# Shaping a nanobody interface against a DUF4423 protein

The target is a DUF4423 domain-containing protein from Halobacteriovorax, and the sequence used here may be a single domain of it.

Target sequence: MDLLIEQRYVLEAISKGAKTLDKILESTGLDNSMINNIIPELLINNLIQYKNKEYSIDLSNTSLWKNEVNKKENIKQEIRDLLCSSVDLMHKEKALHLRKVYLSELEEKLLNIELARVEKLINDIYENKKEVDNVKNMKVVYWGYSNYRDMISLKGA

The binder is a nanobody (VHH) of 125 residues.

Starting sequence: QVQLVESGGGLVQPGGSLRLSCAASGFNFSRYAMNWVRQPPGKGLEWVSDIASNEGITTYADSVEGRFTIIRDNDKKMVYLQMTSLKTEDTAVYYCARGFSDFFFFGFPGGLRYEGQGTQVTVSS

Here is the predicted structure of the unmutated complex.
Amino acid sequence: MDLLIEQRYVLEAISKGAKTLDKILESTGLDNSMINNIIPELLINNLIQYKNKEYSIDLSNTSLWKNEVNKKENIKQEIRDLLCSSVDLMHKEKALHLRKVYLSELEEKLLNIELARVEKLINDIYENKKEVDNVKNMKVVYWGYSNYRDMISLKGA
Amino acid sequence: QVQLVESGGGLVQPGGSLRLSCAASGFNFSRYAMNWVRQPPGKGLEWVSDIASNEGITTYADSVEGRFTIIRDNDKKMVYLQMTSLKTEDTAVYYCARGFSDFFFFGFPGGLRYEGQGTQVTVSS
Repeated sequence: MDLLIEQRYVLEAISKGAKTLDKILESTGLDNSMINNIIPELLINNLIQYKNKEYSIDLSNTSLWKNEVNKKENIKQEIRDLLCSSVDLMHKEKALHLRKVYLSELEEKLLNIELARVEKLINDIYENKKEVDNVKNMKVVYWGYSNYRDMISLKGA
Repeated sequence: QVQLVESGGGLVQPGGSLRLSCAASGFNFSRYAMNWVRQPPGKGLEWVSDIASNEGITTYADSVEGRFTIIRDNDKKMVYLQMTSLKTEDTAVYYCARGFSDFFFFGFPGGLRYEGQGTQVTVSS
């Protein structure tokens, strides 16, 4: 199935402990009509369950979950949506920085050292997290670089 | 530095069994979900199985469920894949990889970059 970004966001909220409709609304900030459309679809597709007046992830279907979210076309669509949103947010937050640069062999090694430090920081944060956080605090972080000629070649395919 | 070293692959006949091992070092192993992924000849990467960092919850791709078992040992920093009833379509290079156990990001740890060399499994008559 194709998962919309808002559906993924609701699922993340439920997985982090938002087990009632009121908590899902509070943590996601989505409007009531959107939640009322999303929840029935997640139930029908057996991705969540409702027991004892609480929503929870249906763990018996986790393989379905991982297979669907890891489809390359779904990944590409999510990246497009997030990066487009990042452009719209440039004046409010740390936005996407996109630059074309020429790097010598030494300069590329230096850049890779700094990118490795970023990756280590993110991994250290992940490793030291002890409590479930609220999805309203979720941040999207992206970094990396590519050979521009290789990127252009893939677009021509 | 982070290292993942896969071993235990080999040549086996259909219906046979193998146990793959993955030795981890250079990171806080017990904090990560661990995955097995595979690359069949001439094809893209396929997710096979994962095991959560806590409580040992496991999941499997439909193609291997009931035949493969993922196991972790946090004290030894090891992940295993017990494979039984092997089929020719199980032929692939198998890699282990760290997972972040989040629904809202890509399921492939490390952005499809693998930290080990993998281990070859060949299922043939």

The site on the target is mostly helical. It takes in residues from R8 to K16, from I57 to I79, and from E119 to K129. Numbering is sequential along each chain and follows no antibody scheme.

All structures and effects on binding described here come from computation, and none has been measured in an experiment. Each variant makes one or more replacements in the current lead, the best nanobody up to that point.

## 1. F106M

F106M leaves predicted binding about the same. Binder F106 only grazes target N70, and methionine makes similarly faint contact with target R8 and E78. Neither side chain is well engaged, which may explain the tie. The starting design stays as the current lead.

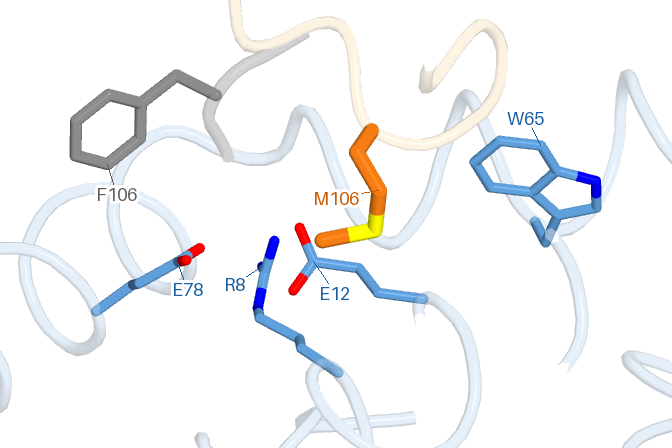
F106M near target R8, E12, W65 and E78, with the old binder laid onto the new pose, the old side chain gray, the new one orange and target residues blue. The close-ups each come from a single predicted structure, whose polar contacts are dashed; the text goes by what most predictions agree on, which may be fewer bonds.

## 2. D50Y and F106M

Combining D50Y with F106M is predicted to impair binding. Binder D50 forms a salt bridge with target K66, which a neutral tyrosine cannot reproduce, and the variant has no reliable modelled pose. Since F106M alone makes little difference, losing the acid is the likely cause.

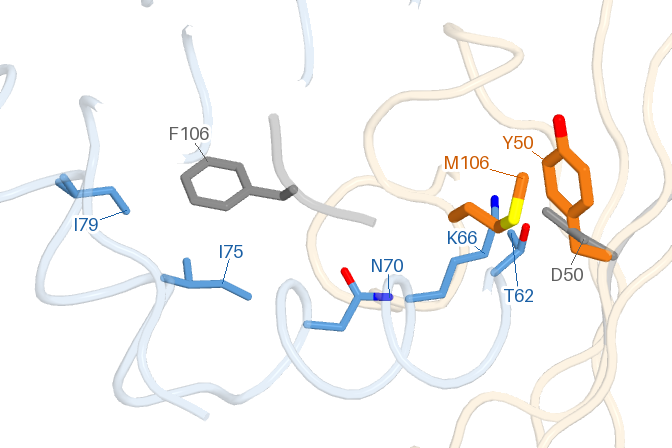
D50Y and F106M laid onto the earlier pose, with target T62, K66, N70, I75 and I79.

## 3. F100Y and F106Y

With F100Y and F106Y, the nanobody comes out ahead in the prediction. Each ring gains a hydroxyl. Binder F100 lies against target Y126 and makes a backbone hydrogen bond to it, whereas Y100 only brushes target E119, N123 and Y126. Binder Y106 keeps a light touch on target N70 and adds one on E78.

The clearest gain is next door, a backbone hydrogen bond from binder F105 to target N70, so the loop may settle differently. Neither replacement can be credited alone, and both enter the current lead.

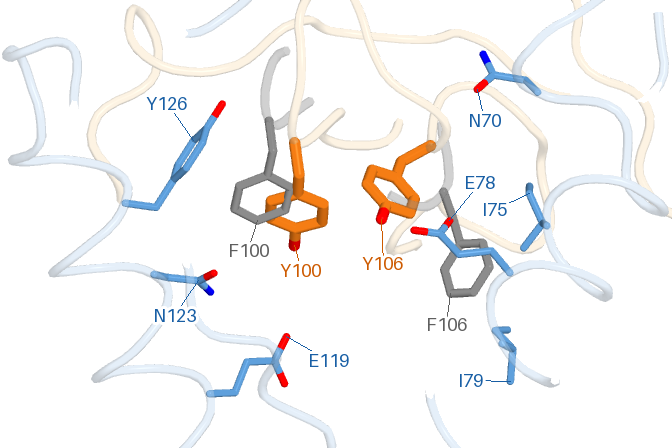
F100Y and F106Y with target N70, E78, E119, N123 and Y126.

## 4. Y100V, F103L and F108L

The variant carrying Y100V, F103L and F108L is far inferior by the score. In the current lead, F103 rests on target I57, L59 and W65, F108 rests on target K72 and I75, and Y100 sits loosely near target Y126. With smaller aliphatic side chains in their place, no convincing complex emerges. Lost packing is plausible, but the blame cannot be divided.

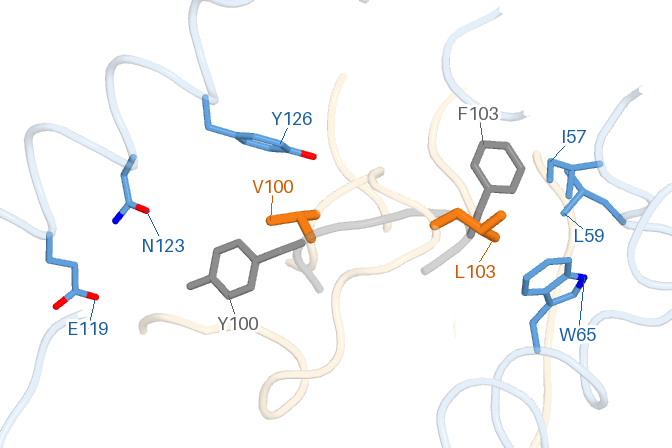
Y100V and F103L with target I57, L59, W65, E119, N123 and Y126.

## 5. F104L

F104L comes out behind in the prediction. The ring of binder F104 lies against target L11, E12, S15 and W65, while leucine just reaches target R8 and E12. In this version of the nanobody, the smaller side chain appears unable to cover the same surface.

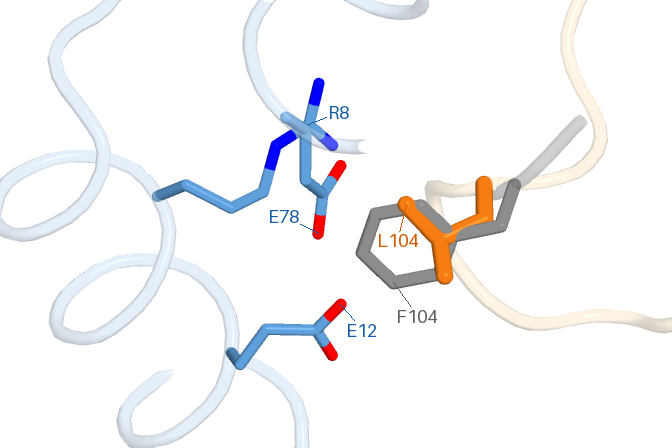
F104L near target R8, E12 and E78, with the old binder laid onto the new pose.

## 6. R113F

R113F is predicted to impair binding severely. It removes the salt bridge from binder R113 to target E119, and the nanobody can no longer be placed with confidence. The cause could be the missing charge pair, or a rigid nonpolar ring in a place that suits a polar group.

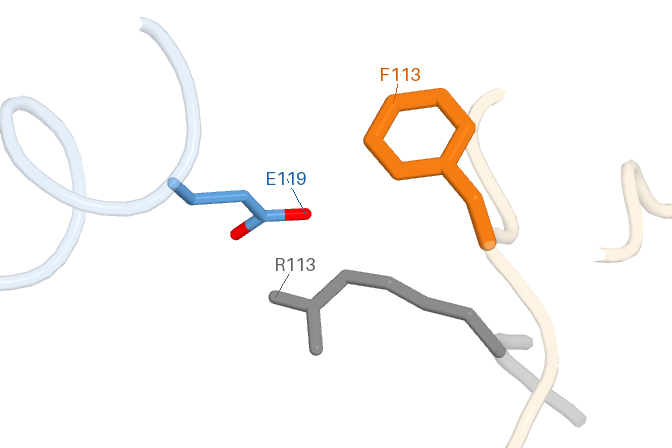
R113F beside target E119.

## 7. Y100M

Y100M falls far behind the current lead in the prediction. Binder Y100 has only glancing contact with target E119, N123 and Y126, yet methionine leaves the pose uncertain. Those contacts do not explain so large an effect. An aromatic ring may help shape the loop, which would also fit the result with valine in variant 4.

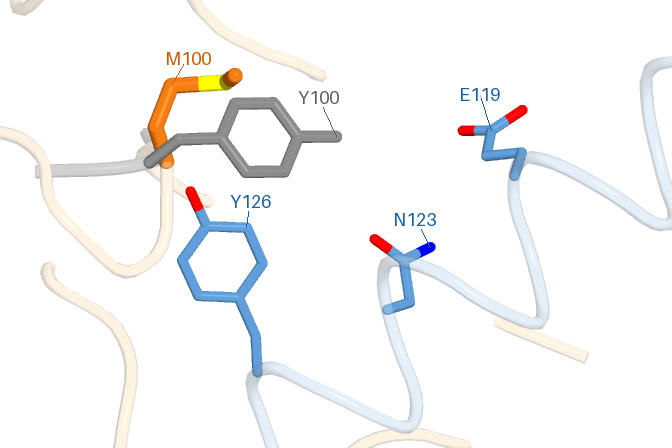
Y100M with target E119, N123 and Y126.

## 8. N28S and T59H

Together, N28S and T59H are much inferior by the score. Binder N28 leans on target E127 and binder T59 on target T62, while the variant yields no dependable pose. Serine may be too short or histidine too bulky, but the two effects cannot be separated.

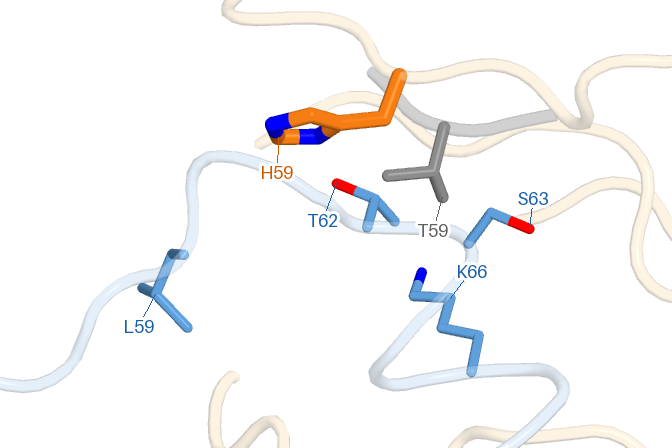
T59H with target L59, T62, S63 and K66.

## 9. Y100F, F104E and F108Y

Predicted binding is greatly impaired by Y100F, F104E and F108Y. No trustworthy pose remains from which to read new contacts. F104E is a reasonable suspect, since it puts a carboxylate where a ring meets target L11, W65 and the acidic E12. The changes at binder position 100, near target N123, and position 108, against target K72 and I75, may also contribute.

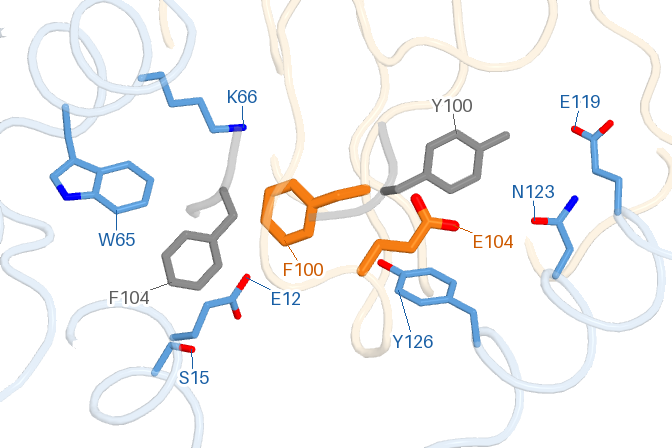
Y100F and F104E laid onto the earlier pose, with target E12, S15, W65, N123 and Y126.

## 10. F103Y

F103Y comes out far behind in the prediction. Binder F103 occupies a hydrophobic patch formed by target I57, L59 and W65, and with tyrosine the complex is no longer well defined. The only addition is a hydroxyl, which probably either crowds the patch or must shed water without finding a hydrogen-bond partner.

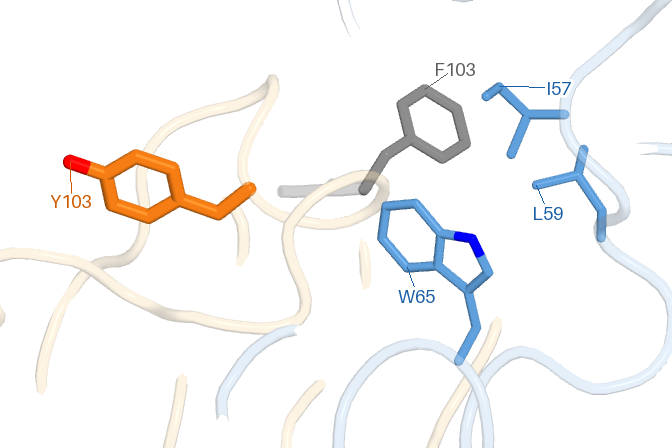
F103Y laid onto the earlier pose, with target I57, L59 and W65.

## 11. R31M and G107S

The pair R31M and G107S is predicted to impair binding sharply. Binder R31 donates hydrogen bonds to the target backbone at Y126, E127 and K129, something a methionine side chain cannot do. Binder G107 has no stable target contact, although serine could restrict the loop. The variant's pose is unresolved, and either replacement could be responsible.

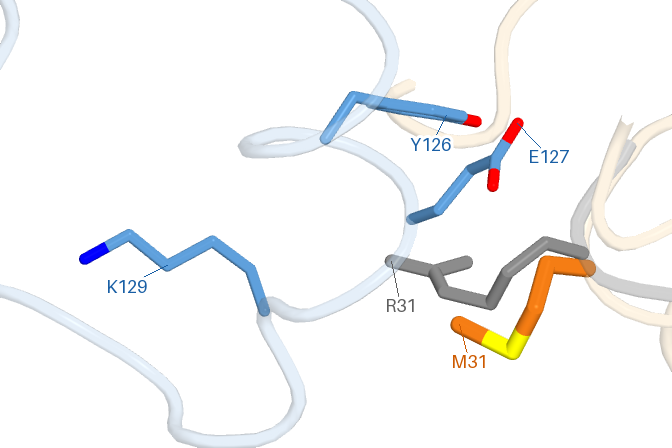
R31M laid onto the earlier pose, with target Y126, E127 and K129.

## 12. Y32W

Y32W is predicted to improve binding. Like tyrosine, binder W32 lies against target Y126 and E127 and hydrogen-bonds to E127, but it also reaches target N123. Backbone hydrogen bonds appear from binder N28 to target E127 and from binder S101 to target Y126.

The larger indole seems to cover more of this helix while still offering a polar group. W32 joins Y100 and Y106 in the current lead.

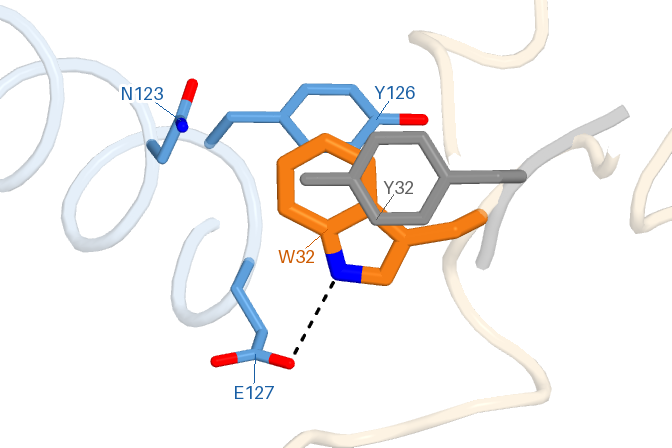
Y32W with target N123, Y126 and E127.

## 13. R31N and R113F

By the score, R31N with R113F is far inferior. Binder N31 keeps a backbone hydrogen bond to target Y126, but its side chain bonds to the target backbone at E127 instead of Y126, and arginine's packing on both is lost. Binder F113 gives up the salt bridge to target E119 and finds no lasting contact. Variant 6 suggests that R113F could account for much of the drop, so the cost of R31N is unclear.

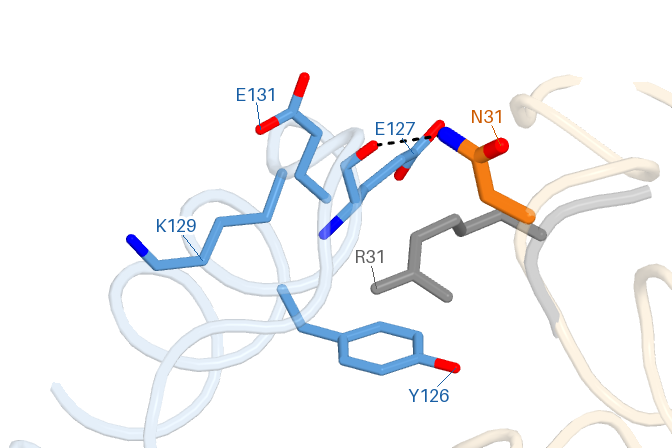
R31N with target Y126, E127, K129 and E131.

## 14. N28K, R31K and F103L

The combination of N28K, R31K and F103L is superior by the score. Binder K28 retains asparagine's contacts with target E127 and adds a hydrogen bond to target N128. Binder K31 loses arginine's packing on target Y126, and its side-chain hydrogen bond moves from the target backbone at Y126 to K129.

Binder L103 preserves the contacts with target I57, L59, W65 and N70, suggesting that this position needs a nonpolar side chain but can do without a ring. The gain belongs to the set, and all three replacements are carried forward.

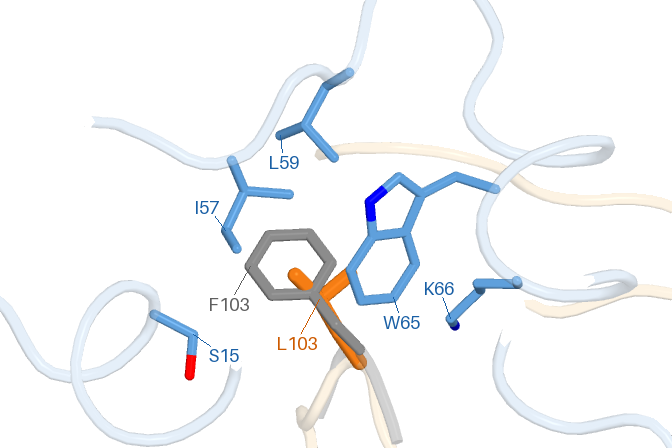
F103L with target S15, I57, L59, W65 and K66.

## 15. G107N and R113D

G107N and R113D together come out ahead in the prediction. Binder position 107 has no persistent target contact before or after. Binder D113 trades the salt bridge with target E119 for a hydrogen bond to target N123, despite sitting near the like charge of E119. Binder F108 also gains packing against target K72.

The salt bridge is therefore dispensable here, and the new contacts may outweigh the repulsion. Both replacements pass into the current lead, with their separate contributions unknown.

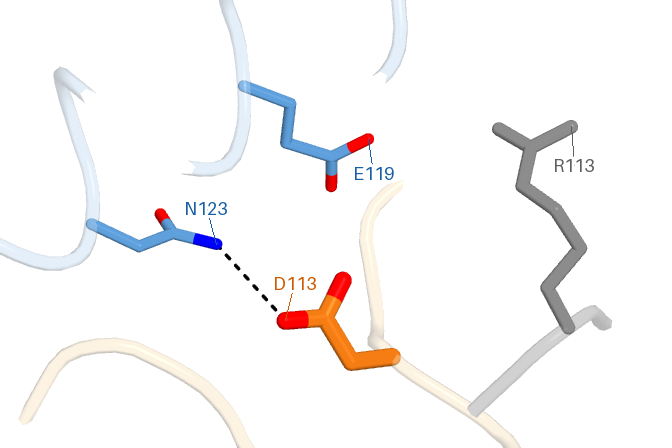
R113D near target E119 and N123, with the old binder laid onto the new pose.

## 16. F104I and Y106W

F104I with Y106W is predicted to impair binding. Binder I104 keeps target L11, E12 and W65 and makes a backbone hydrogen bond to R8, but loses the ring's packing on R8 and V69. Binder W106 retains tyrosine's contact with target I75 and hydrogen bond to E78, adding packing on E78 and I79.

Nearby, binder L103 loses target L59 and its backbone bond to target N70, while the binder's own I57 now meets L59. Gains at one position seem to be outweighed by disturbance along the loop.

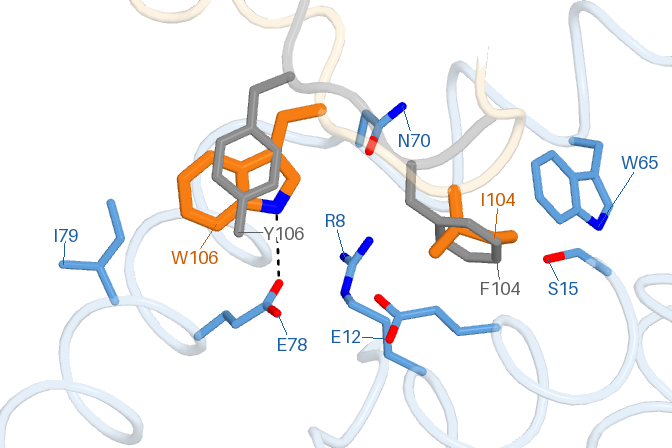
F104I and Y106W with target R8, E12, W65, N70, E78 and I79.

## 17. F104L

Made in the current lead, F104L is predicted to improve binding. Leucine covers the same target residues as phenylalanine: R8, L11, E12, W65 and V69. Backbone hydrogen bonds are gained from binder Y60 to target N67 and from binder F105 to target N70. L104 is carried forward.

The same replacement comes out behind in variant 5. The intervening changes, which include the neighboring L103, may seat the loop so that leucine now fits. A result in one sequence background need not hold in another.

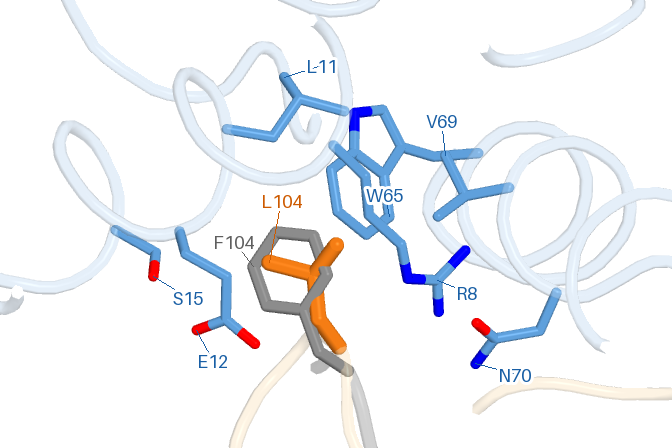
F104L with target R8, L11, E12, W65, V69 and N70.

## 18. Y100F and L104K

Y100F and L104K put the nanobody far behind in the prediction. Binder F100 still rests on target Y126 but loses tyrosine's hydrogen bond to target N123. Binder K104 leaves the whole surface that leucine covers and only skims target K66.

Hydrogen bonds from binder Y60 to target N67 and from binder E65 to target S63 disappear, although binder N107 gains contact with target N70. A charge in a largely nonpolar spot is the likelier problem, but it is not tested alone.

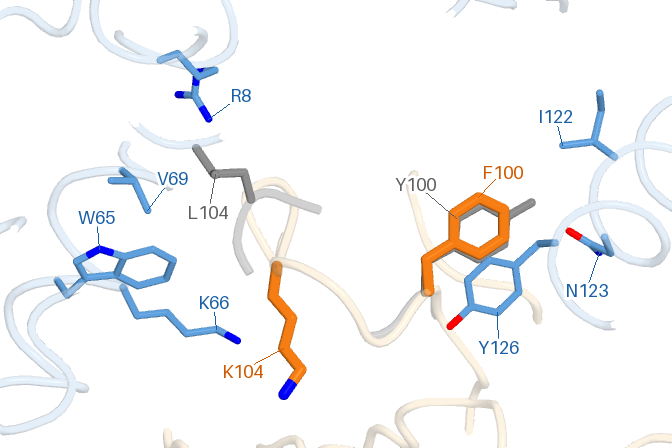
Y100F and L104K with target R8, W65, K66, V69, N123 and Y126.

## What the predictions favor

The best design is variant 17, which is far superior to the start by the score and has a confidently predicted interface. It carries N28K, R31K, Y32W, F100Y, F103L, F104L, F106Y, G107N and R113D.

Final sequence: QVQLVESGGGLVQPGGSLRLSCAASGFKFSKWAMNWVRQPPGKGLEWVSDIASNEGITTYADSVEGRFTIIRDNDKKMVYLQMTSLKTEDTAVYYCARGYSDLLFYNFPGGLDYEGQGTQVTVSS

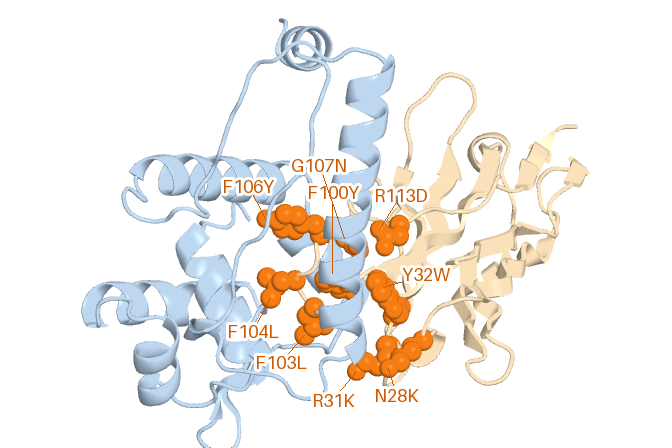
The final complex, with the target pale blue, the binder pale orange and side chains that differ from the start as orange spheres.

The predictions favor nonpolar side chains at binder positions 103 and 104, on the target surface around L11, I57, L59, W65 and V69. Leucine or phenylalanine serves at each, and the preference at 104 depends on the surrounding sequence. Binder Y106 and F108 extend this packing to target I75, and Y106 hydrogen-bonds to target E78.

Along target N123 to K129, they favor aromatics that can also hydrogen-bond, namely binder W32 and Y100, flanked by long donors such as lysine at binder positions 28 and 31. Binder position 113 suits a polar side chain, with either arginine or aspartate accommodated. The binder acids D50 and D102 pair with target K66 and K16, although D102 is never varied.

The clearest things to avoid in the binder are methionine at 100, tyrosine at 103 and phenylalanine at 113. Evidence from combined replacements also argues against a charge at 104, losing the acid at 50, and losing the side-chain donor at 31.